# Point mutants of a minibinder against a HEPN domain-containing protein

Target, a HEPN domain-containing protein: MAEMSDHQDSDHFSYERTWDEIESMLDKAERKLNFHQLKMHQYRSKSKAWMFHARNFKALQGVVKTLRWTLGDKNIKHPLE

Starting minibinder: SPEELTPAEKARLRAEVEELKQEYVAQGMDPEMAELAAIAEVAVQLMKNGNLGKGVDFLLDRMKSVLFS

A model of the two together, with the target as the first chain:
């Protein structure tokens, strides 16, 4: 059961932003994340190509975390110390 | 209730994003990815502070633009 704040029980996050749109953004970000993770496995650790994909992977992890928090994913609500 | 950001509020959010972006670029992140990471961080800070709706919506619109560019 998806649980959001008391202002997010409709089919919209806001007047201009549907939950479907946020999920589409998340899908796009996850596809880019998975691509960079896969590419990292094709290169030697700390090579230039590996570092390029590792940096993209790290950035997209932050994007995915933000979108999941917007959708109410409990794993993101309380960041660890 | 009015949920539009003023031009000054938009400028403030853009400046916060730009500052973080430049920090991430200095750490070696590609500028496009640095922008995404910076937008995400500012949006999370707004949501944690209870600033929902207009500021977060503005930042998500920016994030969408970069993701689908």

All structures here are computed models, and all binding outcomes are predictions drawn from them, not measurements.

## 1. Asp57Tyr

Predicted affinity after Asp57Tyr stands below that of the template, the best design so far and here the starting sequence. In the binder's third helix, Asp57 hydrogen-bonds to target Ser14 and forms a salt bridge with target Arg17. The mutant cannot be placed reliably on the target, perhaps because tyrosine adds bulk and removes the negative charge. Asp57 stays.

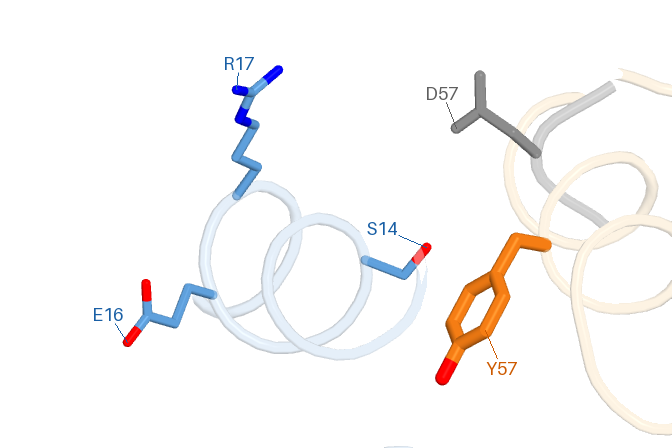
Asp57Tyr, with the old side chain in gray, the new one in orange, and target Ser14, Glu16 and Arg17 in blue. Throughout, dashed lines are the polar contacts of just the one model drawn; the text counts only contacts that most of the models share.

## 2. Leu60Lys

Under Leu60Lys, computed affinity goes down. Binder Leu60, in the third helix, rests against target Phe13 and Met25, while the lysine mutant has no well-defined bound position. Burying a charge among these nonpolar side chains is probably costly. The template is unchanged.

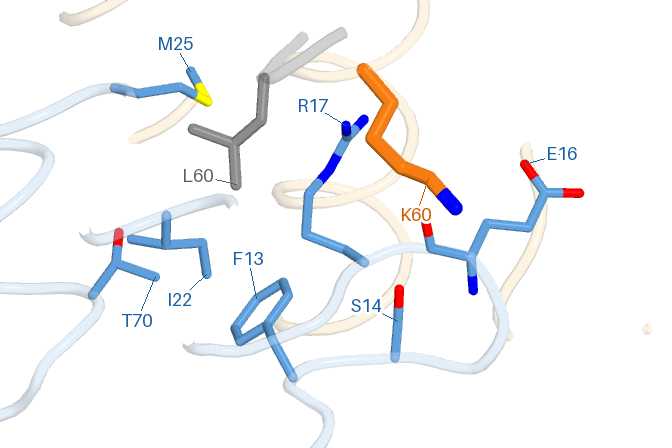
Leu60Lys laid onto the template's pose, with target residues including Phe13, Arg17 and Met25.

## 3. Leu36Ile

The Leu36Ile mutant loses predicted affinity. Leu36, in the binder's second helix, only grazes target Val63, yet its isomer leaves the binding mode uncertain. So light a contact does not explain the loss, though side-chain shape may matter here. Leucine is kept.

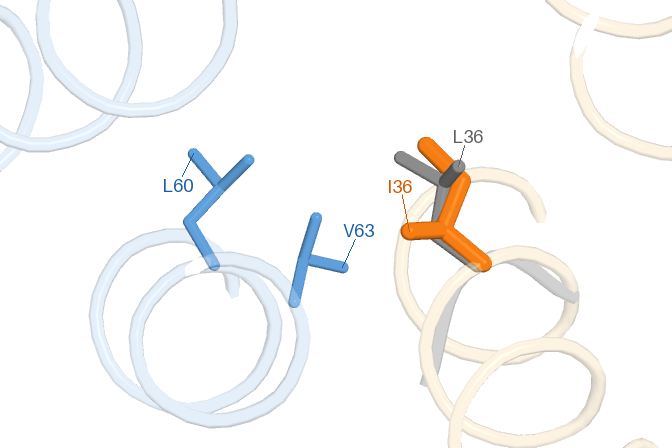
Leu36Ile overlaid on the template's pose beside target Leu60 and Val63.

## 4. Met33Phe

With Met33Phe, binding is expected to decrease relative to the template. Met33, in the binder's second helix, lies against target Asn56, Ala59 and Leu60. Phenylalanine yields no dependable complex, which suggests that a rigid ring is too bulky for this patch. The mutation is dropped.

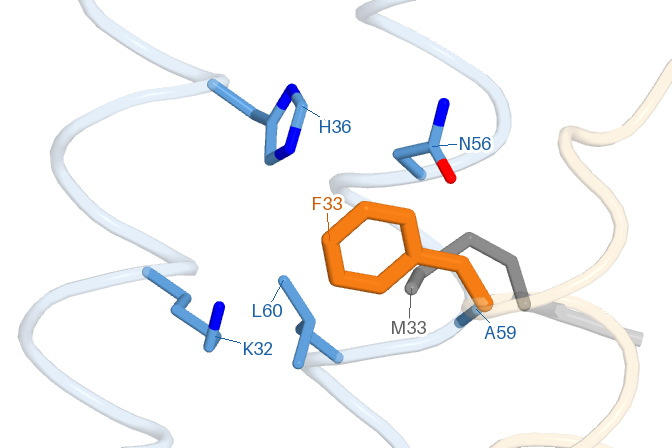
Met33Phe among target Lys32, His36, Asn56, Ala59 and Leu60.

## 5. Lys48Asn

Modelled affinity after Lys48Asn stands about level with that of the template. Lys48, in the binder's second helix, leans on target Trp69, and asparagine does the same. The contact apparently needs neither lysine's charge nor its length. With no clear gain, the template retains Lys48.

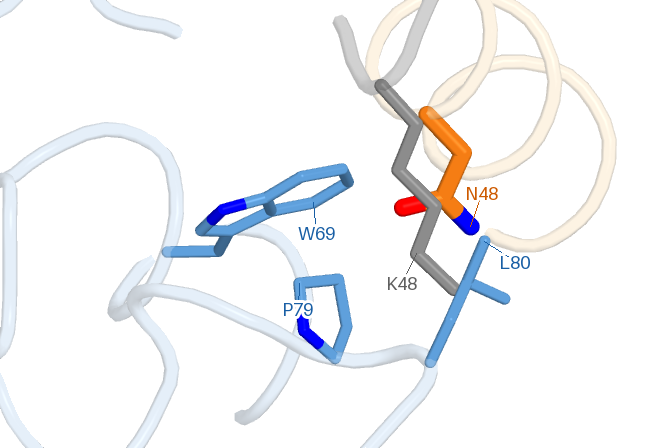
Lys48Asn with target Trp69, Pro79 and Leu80.

## 6. Glu4Lys

Under Glu4Lys, predicted affinity goes up. Position 4 lies in a loop near the binder's N-terminus, where neither residue makes lasting contact with the target. Elsewhere, binder Gln27 gains a backbone hydrogen bond to target Arg55. The charge reversal may act indirectly, but the local contacts offer no explanation. Lys4 enters the template.

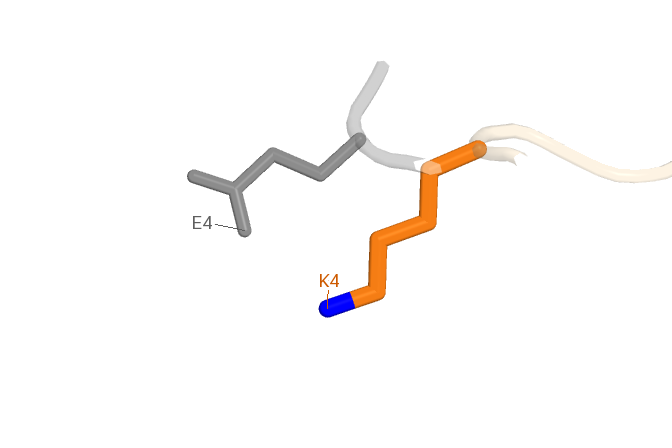
Glu4Lys, with no target residue near enough to be drawn.

## 7. Asp61Lys

The Asp61Lys mutant loses a great deal of computed affinity. Asp61, in the binder's third helix, forms a salt bridge with target Arg17. Lysine would bring a positive charge to that arginine, probably turning attraction into repulsion, and the mutant finds no convincing placement. Asp61 stays.

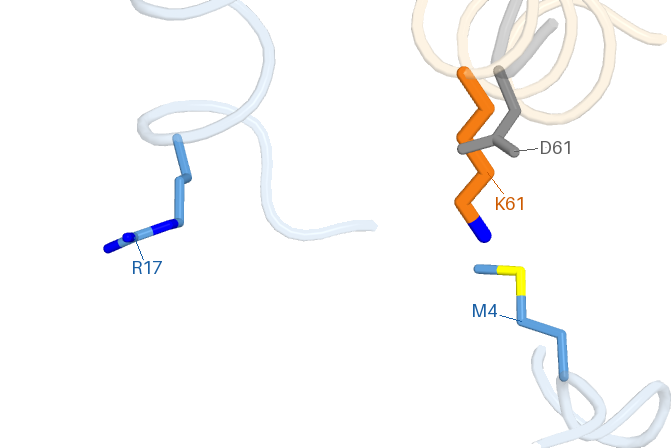
Asp61Lys with target Met4 and Arg17.

## 8. Met47Gln

With Met47Gln, binding is expected to weaken. Met47, in the binder's second helix, sits against target Trp69, whereas glutamine holds no consistent contact. The binder shifts: its Leu60 reaches target Ile22, its Ala37 leaves target Ala59, and its Gln27 loses the bond to target Arg55. A polar amide seems a poorer partner for the indole ring at this position, and Met47 is kept.

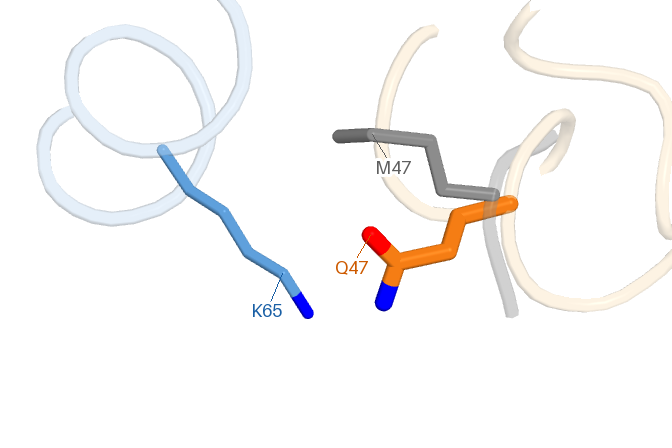
Met47Gln near target Lys65, with the template laid onto the mutant's pose.

## 9. Phe68Met

Predicted affinity after Phe68Met stands far below that of the template. Phe68, at the end of the binder's third helix, covers target Ser24, Met25 and Lys28. Methionine is also nonpolar but gives no reliable complex, so the broad, rigid ring probably matters. The template is unchanged.

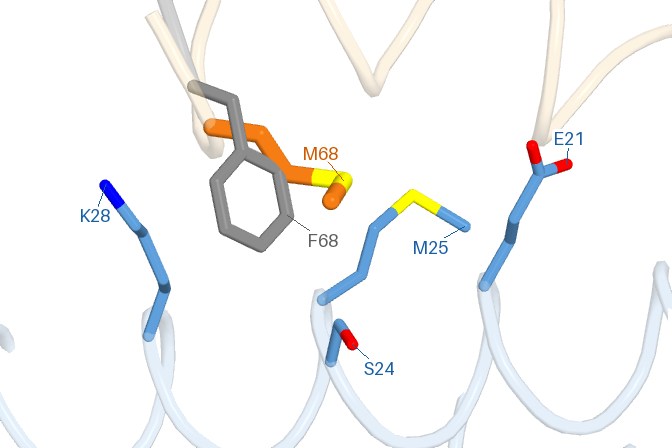
Phe68Met with target Glu21, Ser24, Met25 and Lys28.

## 10. Leu36Val

Under Leu36Val, modelled affinity goes down sharply. In this template, binder Leu36 just brushes target Leu60 and Val63, and with valine the binder's placement is unresolved. As with isoleucine, the contacts explain little, though both results suggest a need for leucine's particular shape. Leu36 stays.

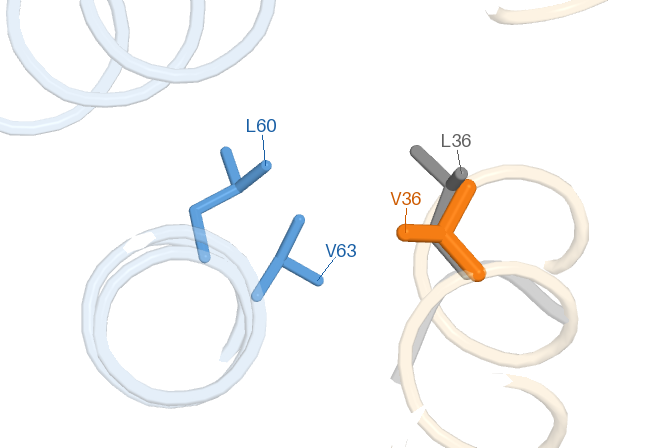
Leu36Val laid onto the template's pose beside target Leu60 and Val63.

## 11. Leu60Tyr

The Leu60Tyr mutant suffers a large loss of predicted affinity. Binder Leu60 now lies along target Arg17, and tyrosine leaves the complex poorly defined. Tyrosine and lysine are both longer than leucine and carry polar tips, so the site may prefer a compact nonpolar group. Leucine is retained.

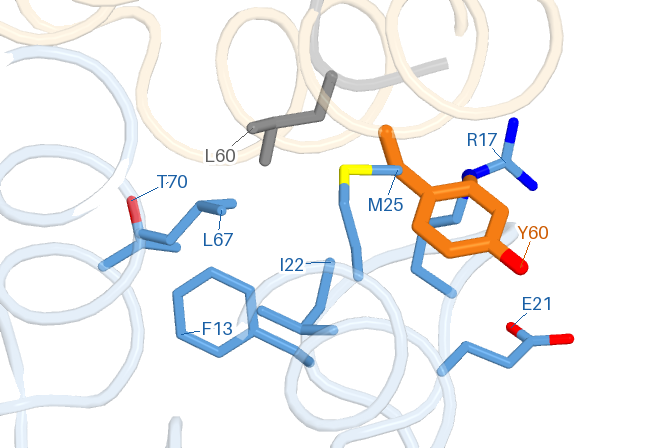
Leu60Tyr among target residues including Phe13, Arg17, Ile22 and Met25.

## 12. Ala40Met

With Ala40Met, binding is expected to decrease steeply. Ala40, in the binder's second helix, sets its methyl group against target Val63. Such a close approach probably leaves no room for methionine, and no trustworthy bound arrangement emerges. Ala40 stays.

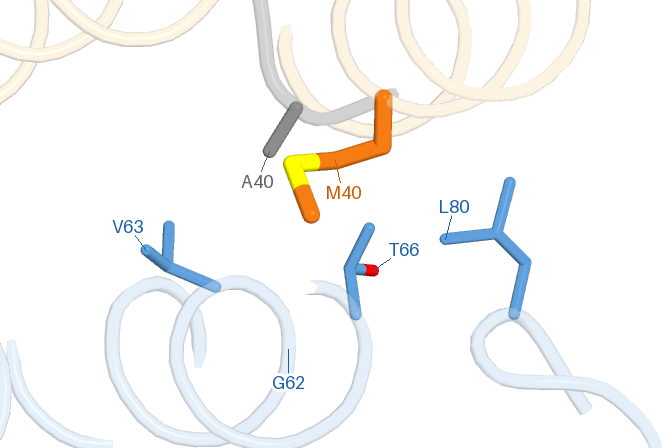
Ala40Met with target Gly62, Val63, Thr66 and Leu80.

## 13. Met63Gly

Computed affinity after Met63Gly stands far below that of the template. From the binder's third helix, Met63 nestles among target Met25, Val63 and Leu67. The mutant cannot be positioned with confidence, likely because glycine leaves this hydrophobic patch unfilled and may also loosen the helix. The mutation is dropped.

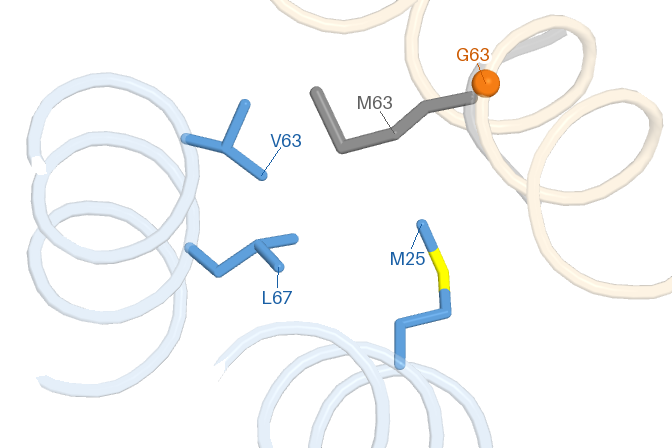
Met63Gly overlaid on the template's pose with target Met25, Val63 and Leu67.

## 14. Phe68Pro

Under Phe68Pro, predicted affinity falls a long way. The binder again gives up the ring that meets target Ser24, Met25 and Lys28, and again its binding mode is uncertain. Proline may distort the helix end, but the methionine result suggests that losing the ring is damaging enough. Phe68 stays.

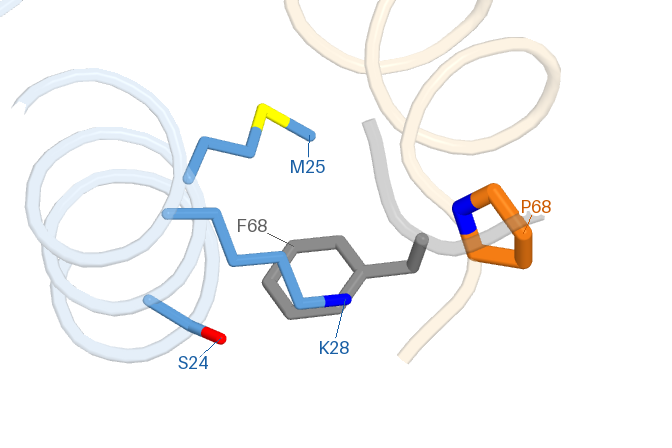
Phe68Pro with target Ser24, Met25 and Lys28.

## 15. Met29Tyr

The Met29Tyr mutant gains modelled affinity. In the loop before the binder's second helix, both residues contact target Arg55 and Ala59. Tyrosine may offer the arginine a better surface, since aromatic rings pair well with guanidinium groups.

The other changes do not explain the gain: binder Asp57 comes near the like-charged target Glu16, binder Gln27 loses its bond to target Arg55, and binder Leu67 parts from target Lys28. Tyr29 joins Lys4 in the template.

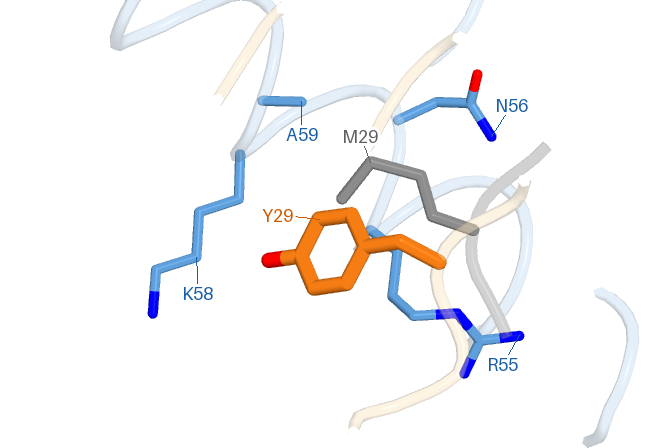
Met29Tyr with target Arg55, Asn56, Lys58 and Ala59.

## 16. Leu36Phe

With Leu36Phe, binding is expected to drop greatly. Binder Leu36 still only skims target Leu60 and Val63, and phenylalanine gives no settled pose. A smaller residue, an isomer and a larger residue have all fared worse, which suggests a shape requirement that the target contacts do not reveal. Leucine is kept.

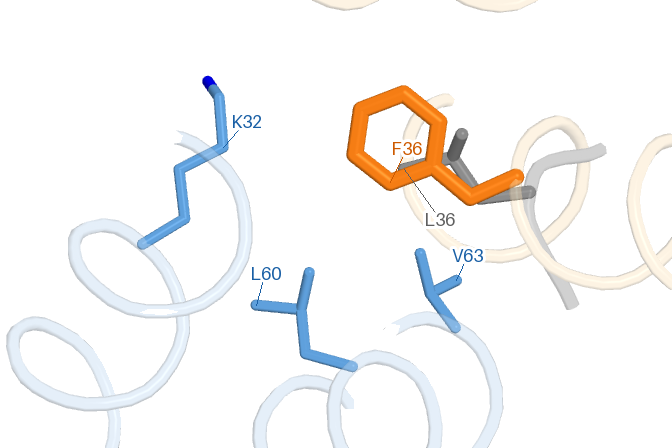
Leu36Phe with target Lys32, Leu60 and Val63.

## 17. Met33Val

Predicted affinity after Met33Val stands far above that of the template. Valine keeps methionine's contacts with target Asn56 and Leu60 but gives up target Ala59. Nearby, binder Asp30 gains contact with target Phe52 and a backbone hydrogen bond to target Asn56, while binder Glu32 forms a salt bridge with target Lys32.

Hydrogen bonds from binder Gly28 to target Arg55 and from binder Asp57 to target Ser14 disappear, as does the contact of binder Val56 with target Phe13. A compact side chain may let the start of the second helix settle closer, consistent with the loss under phenylalanine. Val33 enters the template.

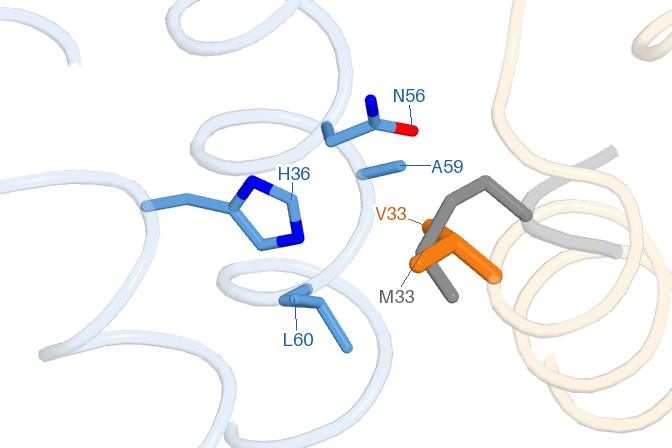
Met33Val with target His36, Asn56, Ala59 and Leu60.

## 18. Met63Arg

Under Met63Arg, computed affinity goes down sharply. Arginine abandons methionine's partners, target Met25, Val63 and Leu67, for a salt bridge with target Glu21. The binder shifts, bringing its Leu36 against target Lys32 and Val63 and its Leu59 against target Met25. Meanwhile, binder Val44 leaves target Trp69, and binder Lys64 loses target Glu21 and Met25. As with glycine, vacating the hydrophobic patch is the likely cost. Met63 stays.

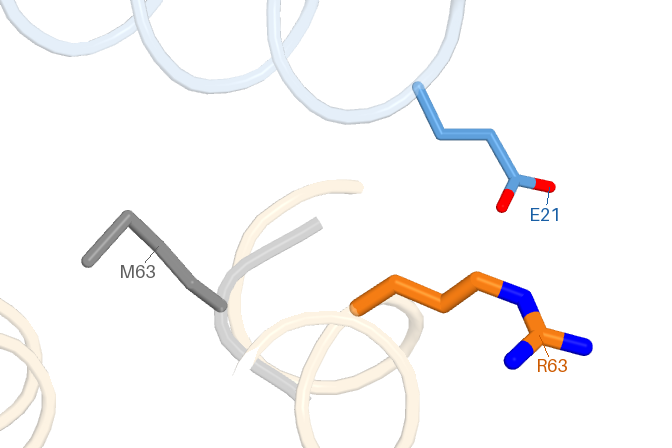
Met63Arg beside target Glu21, with the template laid onto the mutant's pose.

## 19. Leu67Gln

The Leu67Gln mutant loses much of its predicted affinity. Binder Leu67, in the third helix, fits among target Met25, Lys28, Ala29 and Lys32, whereas the mutant has no clear bound position. The lysines' hydrocarbon stems probably help form a nonpolar cradle that suits an amide poorly. The template is unchanged.

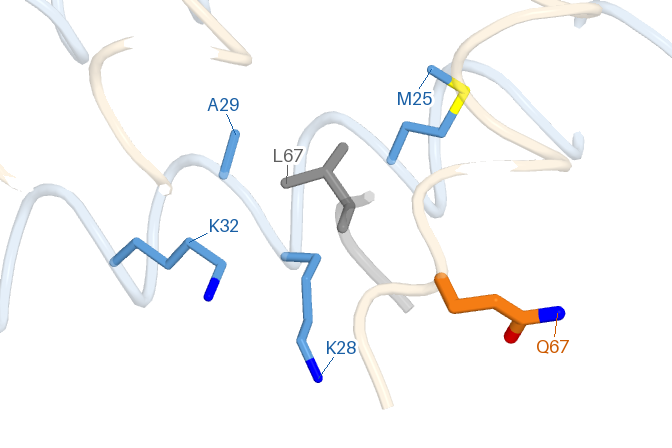
Leu67Gln laid onto the template's pose with target Met25, Lys28, Ala29 and Lys32.

## The resulting design

The best design carries Glu4Lys, Met29Tyr and Met33Val. Its interface is modelled with confidence, and it is predicted to bind far better than the starting minibinder.

Final sequence: SPEKLTPAEKARLRAEVEELKQEYVAQGYDPEVAELAAIAEVAVQLMKNGNLGKGVDFLLDRMKSVLFS

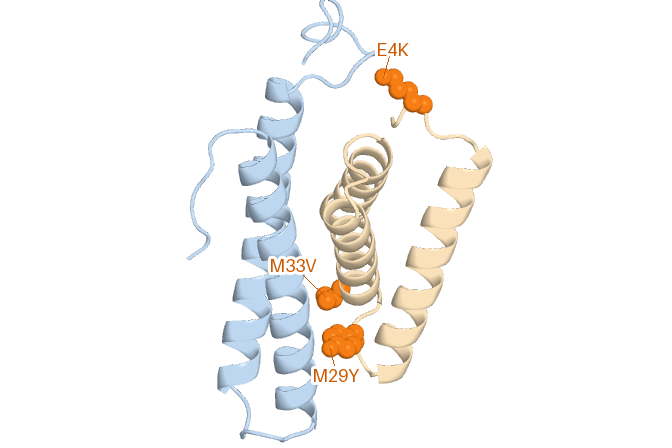
The final complex, with the target in pale blue, the binder in pale orange, and the Glu4Lys, Met29Tyr and Met33Val side chains as orange spheres.

## What this target wants from a binder

The predictions favor a nonpolar third-helix face around target Met25: methionine at binder position 63, leucine at 60 and 67, and a phenyl ring at 68. Beside it, binder Lys64 pairs with target Glu21. Aspartate at binder positions 57 and 61 is preferred to the replacements tried, although neither keeps its salt bridge to target Arg17 in the final model.

Along the second helix, the models favor small side chains at close approaches, with binder Val33 against target Asn56 and Leu60, and binder Ala40 against target Val63 and Thr66. Binder Val44, Met47 and Lys48 meet target Trp69, and position 48 tolerates asparagine. At the other end, binder Tyr29 lies against target Arg55, supported by polar contacts from binder Asp30 and Glu32. Binder Leu36 and Lys4 are favored for reasons the contacts leave open.

The predictions argue against polar or charged residues at binder positions 47, 60, 63 and 67, extra bulk at 33 or 40, and a positive charge at 61. They also disfavor reshaping Leu36, stripping the side chain at 63 or removing the ring at 68.